# Nanobody variants against a Rhodopseudomonas DUF1902 protein

The nanobody covers a mostly β-strand surface of a DUF1902 domain-containing protein from Rhodopseudomonas. Small hydrophobic side chains lie there among aspartates and a histidine, bordered by a loop and a lysine from a helix.

Target sequence: MSKPVIFTVSAVWDADAGVWSGHCDDIPAAADAPTLDALLAKIEAMTLDMLPDNHPGVDPASVFLQITALREAIPAA

Starting nanobody: QLQLVESGGGLVQAGGSMRLSCAASRNIVISSMGWHRQAPGKQRELVAKINIETPNYADSVKGRFTISRDNTKNTVYLQMNSLKVEDTAVYYCAAGLFKDLETYWGQGTQVTVSS

Predicted complex (target, then binder):
């Protein structure tokens, strides 16, 4: 197996909009989605589409997405 | 460092339309952009915001205003239709790194709706 390449997805919950807003700094990918699973699917598709131009020579099978998700632990009053 | 440059304000008759634009001076990841407005003697209020692709509107403008975003240009647009005298205000472009529109502010553009 080739050496793993890890791209970080940063996601924040927006209760007013009812979506997770996420972005990846390793490639210029960003999306909104109602669930983290849906957000990851969108970012995966963008990553695979953008990989040849942004990271030439990286094997897509070696890419892993690491998600960090931020949501208020205590809902606002 | 980040500057928001607004354009498109001015004078318009009631029932008319106007389009505001706001461009960010740098290509940074911004999770939301939008507009607030402040009429004389009133508190500043959120008008519209858009996350990456999901819009949200104040009740007073729903169905009349449309926010859109071109993420390749870091630019947000506010199409204002069926304008009312009550829409008269200084409109401020705003942007946030996360869900908040409180990190970066434009200087404001006057929108005046005459009857």
């Amino acid at each position: 197996m080739s050496k793993p390449v890890i791209f970080t997805v940063s996601a924040v919950w927006d209760a007013d909009a009812g979506v997770w807003s996420g972005h990846c700094d390793d490639i210029p990918a960003a999306a909104d989605a109602p669930t983290l699973d849906a957000l990851l699917a969108k970012i995966e598709a963008m990553t695979l589409d953008m990989l040849p131009d942004n990271h030439p020579g990286v094997d897509p099978a070696s890419v892993f997405l690491q998600i960090t998700a931020l949501r208020e632990a205590i809902p606002a009053a | 460092q980040l500057q928001l440059v607004e354009s498109g304000g001015g004078l318009v008759q009631a029932g008319g339309s106007m389009r505001l634009s706001c461009a960010a001076s740098r290509n940074i990841v911004i999770s939301s952009m939008g507009w607030h407005r402040q009429a004389p003697g009133k508190q500043r209020e959120l008008v519209a915001k858009i996350n990456i692709e999901t819009p949200n509107y104040a009740d007073s403008v729903k169905g009349r205003f449309t926010i859109s975003r071109d993420n390749t240009k870091n630019t947000v647009y506010l199409q204002m239709n069926s304008l009312k005298v009550e829409d008269t205000a200084v409109y401020y472009c705003a942007a946030g790194l996360f869900k908040d529109l409180e990190t970066y502010w434009g200087q404001g553009t006057q929108v005046t709706v005459s009857s």

All structures and outcomes here are computed, and none has been tested by experiment. Numbering is sequential along each chain, with no antibody scheme, and residues belong to the binder unless marked as the target's.

Initially, CDR2 supplies most of the contacts. K49 forms a salt bridge with target D14, and N51 hydrogen-bonds to target D14 and S21. I52, E53 and T54 all make backbone hydrogen bonds to target D32, while N56 bonds to the backbone of target D16. In CDR1, V29 rests on target H23. In CDR3, F98 lies against target V12, and K99 meets target D14 and E72. Each mutant is built on the best design so far, called the parent.

1. The replacements are N51E and E53P, both in CDR2, and the predicted hold on the target is far looser. The mutant cannot be placed reliably, so any reason is inferred from the parent. E51 would bring negative charge to target D14, while proline lacks a backbone NH and gives up E53's salt bridge to target K42.

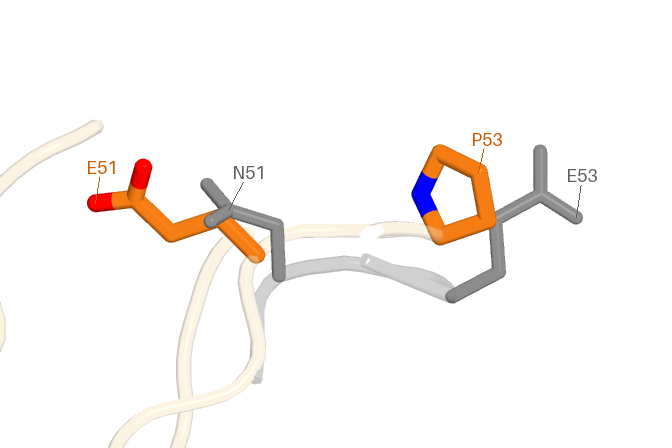
N51E and E53P, with the parent laid onto the mutant's pose: old side chains are gray, new ones orange and target residues blue, though none is close enough to draw here. Only one of the repeated predictions is pictured each time, with dashes for its possible hydrogen bonds; the text goes by what most predictions agree on, which may be fewer bonds.

2. The computed affinity of the N51V, N56E mutant comes out far behind the parent's. No dependable binding geometry emerges. Valine cannot make N51's hydrogen bonds to target D14 and S21, and E56 may be repelled near target D16.

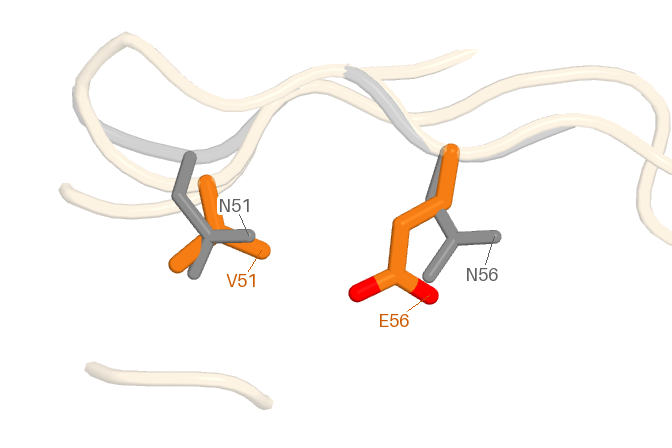
N51V and N56E, with the parent overlaid on the mutant's pose and no target residue near enough to draw.

3. There is reason to expect that E53S with T54S makes binding much weaker. The new contacts are uncertain. S53 cannot form a salt bridge with target K42, and S54 keeps a hydroxyl but lacks the methyl group that probably meets target V19.

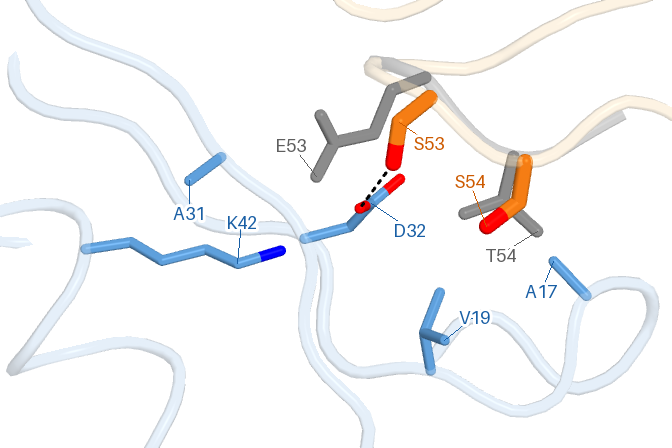
E53S and T54S with target A17, V19, A31, D32 and K42.

4. For I52L with F98R, the takeaway is that predicted binding deteriorates sharply. The complex has no convincing arrangement. Leucine branches differently and may fit poorly over target A30, A31 and D32, while arginine would bring a charge to hydrophobic target V12.

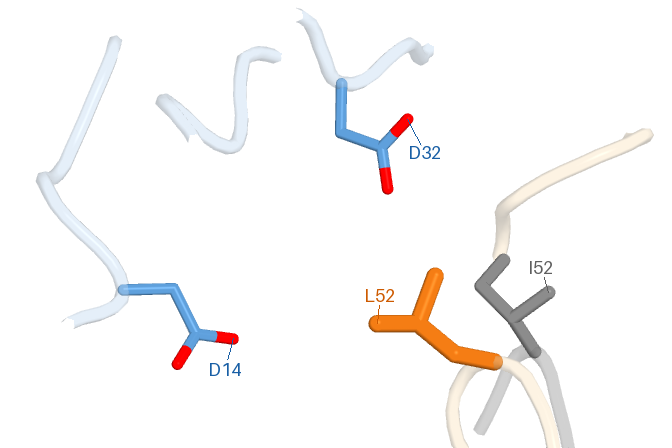
I52L with target D14 and D32, the parent superimposed on the mutant's pose.

5. In modelled binding, V29Q with F98I is superior to the parent. Q29 stays against target H23. Where F98 met only target V12, I98 spreads over target S10, A11, V12, G22 and H23, although T54 loses target V19. The broader CDR3 packing plausibly helps, but the two replacements cannot be separated. Both carry forward.

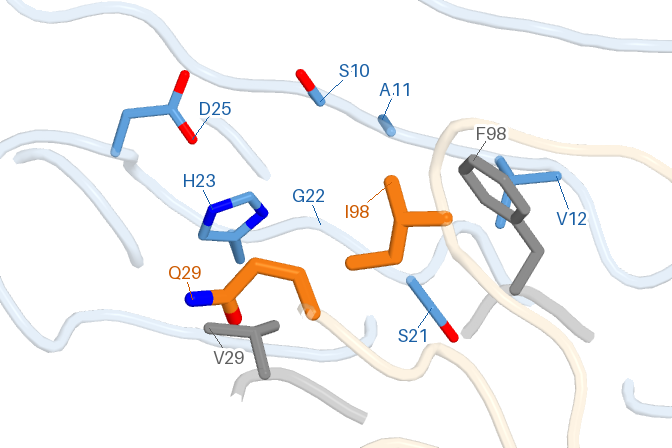
V29Q and F98I among target S10, A11, V12, S21, G22, H23 and D25.

6. Relative to this parent, I52V with I98L is predicted to make a poorer binder. V52 keeps isoleucine's partners, but L98 reaches only target V12 and H23, and E53 loses its hydrogen bond to the backbone of target D32. Reduced packing and a less secure CDR2 could both contribute.

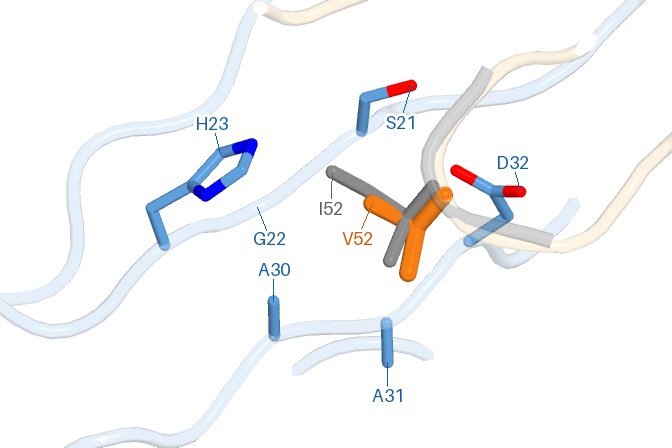
I52V beside target A30, A31 and D32.

7. With I52D and E53A, the expected grip on the target is much looser. No trustworthy placement is found. Aspartate would put a charge against target A30 and A31, beside the like-charged target D32, and A53 gives up the pairing with target K42.

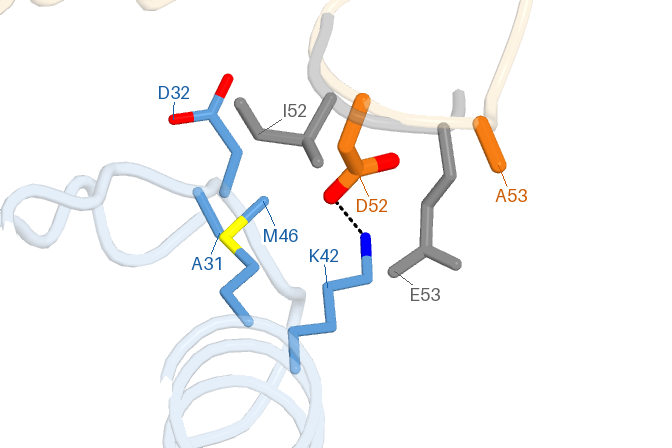
I52D and E53A with target A31, D32, K42 and M46, the parent laid onto the mutant's pose.

8. Set against the parent, Q29N with I98Y comes out behind in predicted affinity. N29 adds a hydrogen bond to target H23, and N51 gains packing against target D14. However, Y98 trades target A11 and V12 for target S21, and E53 loses its bond to the backbone of target D32. These losses may outweigh the gains.

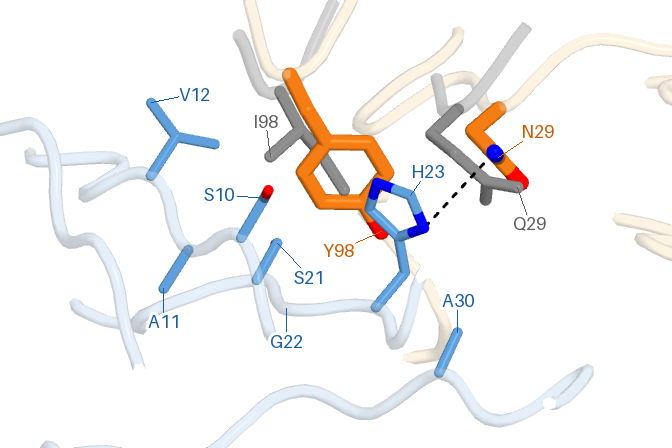
Q29N and I98Y with target S10, A11, V12, S21, G22 and H23.

9. K49T with L97F is expected to make binding far weaker. The mutant's position on the target is unresolved. Threonine is short and neutral, so the salt bridge to target D14 cannot survive. L97 in CDR3 has no consistent target contact, although a ring there might disturb the loop.

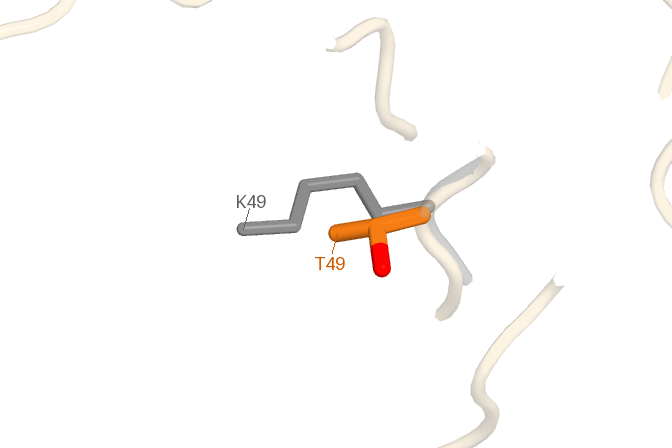
K49T, with the parent overlaid on the mutant's pose and no target residue within drawing distance.

10. With Q29Y and E53H, modelled binding deteriorates greatly. There is no reliable complex to inspect. Histidine is a poor substitute for a carboxylate facing target K42, and tyrosine may be too bulky beside target H23.

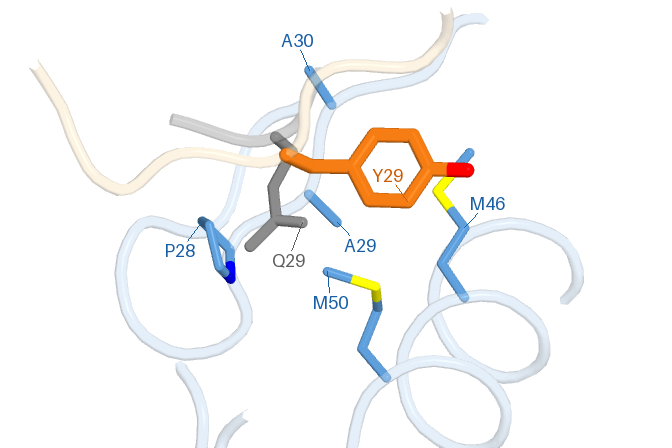
Q29Y with target P28, A29, A30, M46 and M50, the parent superimposed on the mutant's pose.

11. G96T with I98F makes the nanobody superior to the parent in predicted binding. The restored F98 covers target V12, S21, G22 and H23, and L101 gains contact with target V12. T96 has no persistent target contact, so any contribution is probably indirect, perhaps through stiffening CDR3 where a flexible glycine stood. This mutant becomes the parent.

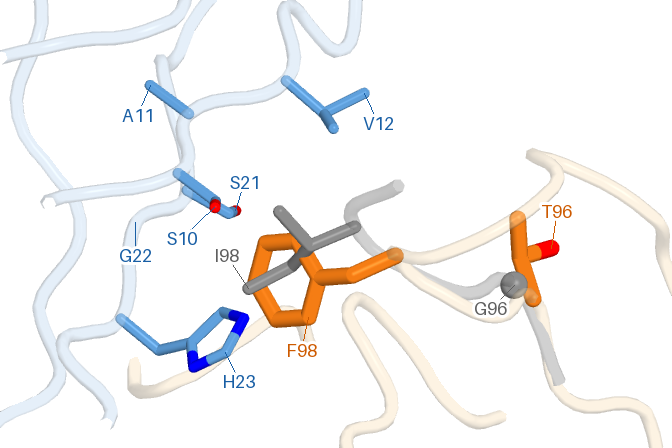
G96T and I98F with target S10, A11, V12, S21, G22 and H23.

12. Compared with that parent, S31G with S32Y gives a much poorer binder in the prediction. In CDR1, G31 loses serine's glancing contact with target S21, while Y32 only grazes target D14, as S32 did. Elsewhere, F98 loses target V12, and target V19 exchanges a contact with N51 for one with T54. The local contacts hardly explain so large a drop, which may reflect a shift in how the loops sit.

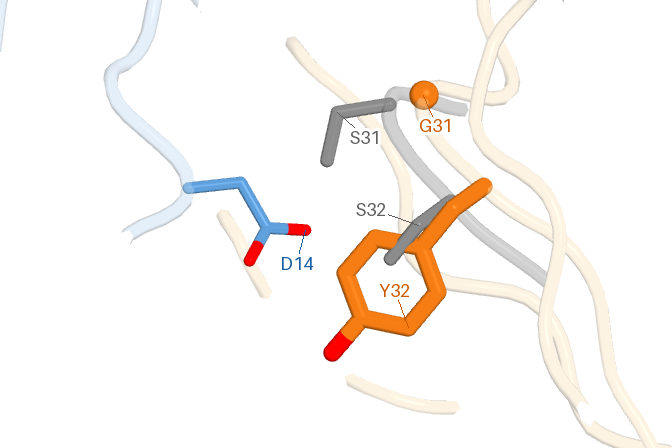
S31G and S32Y near target D14.

13. The replacements I52T and F98P leave the computed hold far looser. The binding mode is uncertain. Threonine puts a hydroxyl into the nonpolar contact with target A30 and A31, while proline removes the ring lying across target V12 and H23 and may bend CDR3.

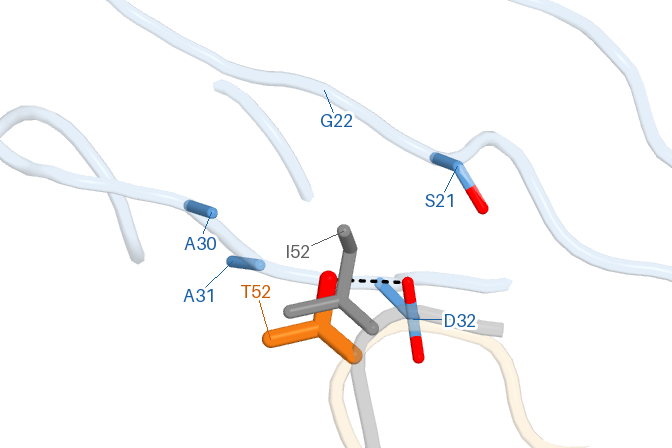
I52T with target S21, G22, A30, A31 and D32.

14. The modelled affinity of E53N with F98N falls behind the parent's. N53 retains a backbone hydrogen bond to target D32 but loses its other contacts, including the salt bridge to target K42. Small, polar N98 merely brushes the patch that phenylalanine covered. A new hydrogen bond from Q29 to target D25 apparently does not compensate.

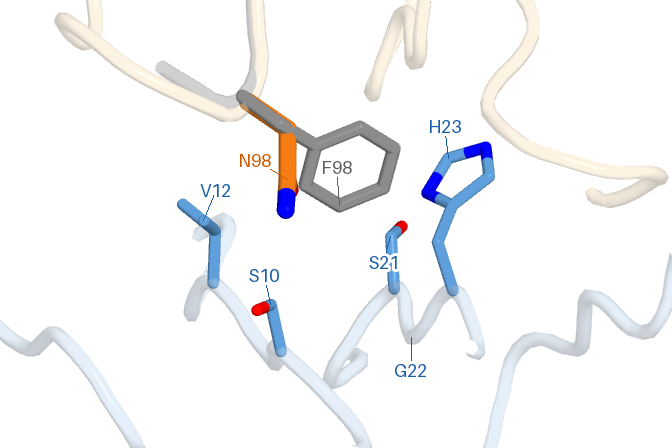
F98N facing target S10, V12, S21, G22 and H23.

15. Weaker binding is expected from I52V with F98I. V52 keeps the same partners, but I98 reaches only target V12 and H23, and N51 loses target V19. As in the earlier valine mutant, E53 loses its bond to the backbone of target D32. CDR1 gains hydrogen bonds, from Q29 to target C24 and D25 and from I30 to target H23, yet these seem not to offset the losses.

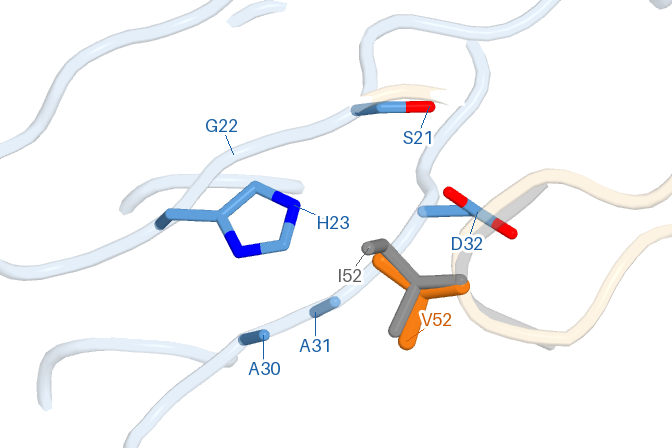
I52V with target S21, G22, H23, A30, A31 and D32.

16. For Q29P with N56Q, the takeaway is that predicted binding improves. P29 still rests on target H23 and may stiffen CDR1. In this parent, N56 only lies against target A17. The longer Q56 keeps that contact and also hydrogen-bonds to the backbone of target D16, as N56 did at the start. Either replacement could account for the gain, and both carry forward.

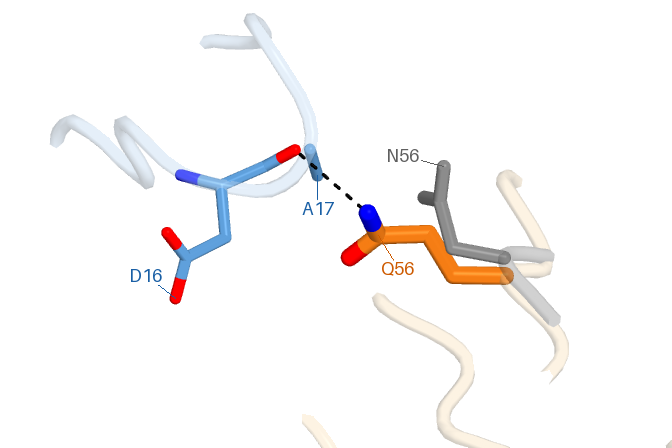
N56Q beside target D16 and A17.

17. In computed binding, I52S with F98Y is far inferior to the parent. S52 still touches target A30 and A31 but exchanges packing against target D32 for an extra hydrogen bond, while N51 gains contact with that aspartate. Y98 keeps the ring's contacts and adds hydrogen bonds to target S21 and the backbone of target G22. Burying hydroxyls costs their bonds to water, and the new bonds may repay neither that nor the lost bulk of isoleucine.

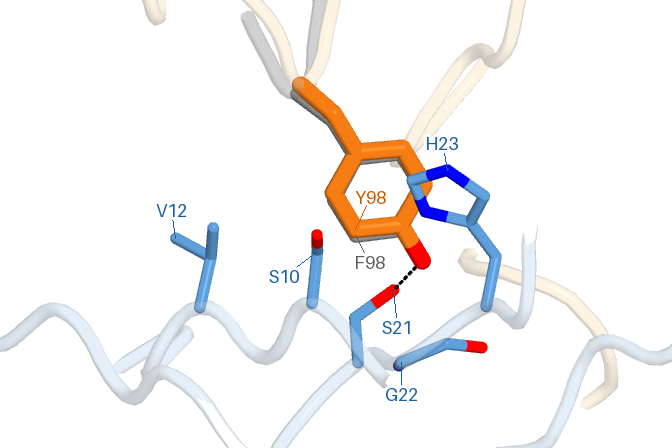
F98Y against target S10, V12, S21, G22 and H23.

The best design overall is mutant 16. It differs from the start by V29P, N56Q and G96T, has a confidently modelled interface, and is predicted to bind far better.

Final nanobody: QLQLVESGGGLVQAGGSMRLSCAASRNIPISSMGWHRQAPGKQRELVAKINIETPQYADSVKGRFTISRDNTKNTVYLQMNSLKVEDTAVYYCAATLFKDLETYWGQGTQVTVSS

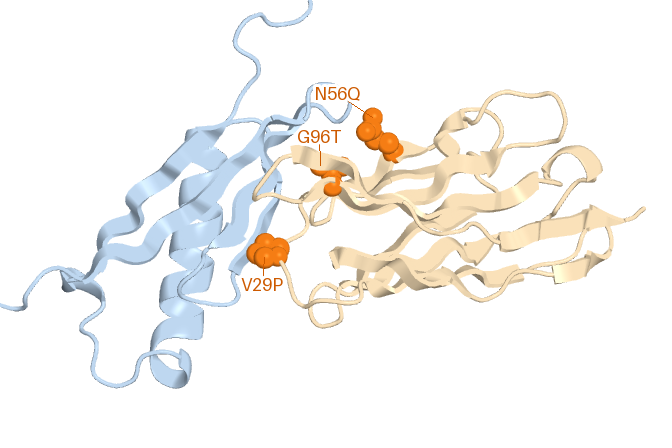
The whole final complex, with the target pale blue, the binder pale orange and the side chains that differ from the start as orange spheres.

The predictions favor a CDR2 that matches the target's charges and hydrogen-bonding groups. That means positive K49 and the N51 amide at target D14, and acidic E53 reaching target K42 despite the like charge of target D32 nearby. Isoleucine at 52 covers target A30 and A31, while the backbone of residues 52 to 54 and the T54 hydroxyl hold target D32. Glutamine at 56 suits the target loop at D16 and A17.

Beside this polar core, they favor nonpolar cover: P29 on target H23, F98 across target V12, S21, G22 and H23, and L101 on target V12 and L70, possibly supported by T96. Isoleucine can also serve at 98, depending on its neighbors.

Because the replacements come in pairs, these preferences remain inferences. The mutants predicted to bind worse argue against removing the charges at 49 and 53, replacing N51 or I52, changing S31 and S32 together, or putting polar residues or proline at 98. On this surface, extra hydrogen bonds appear to be a poor trade for hydrophobic fit.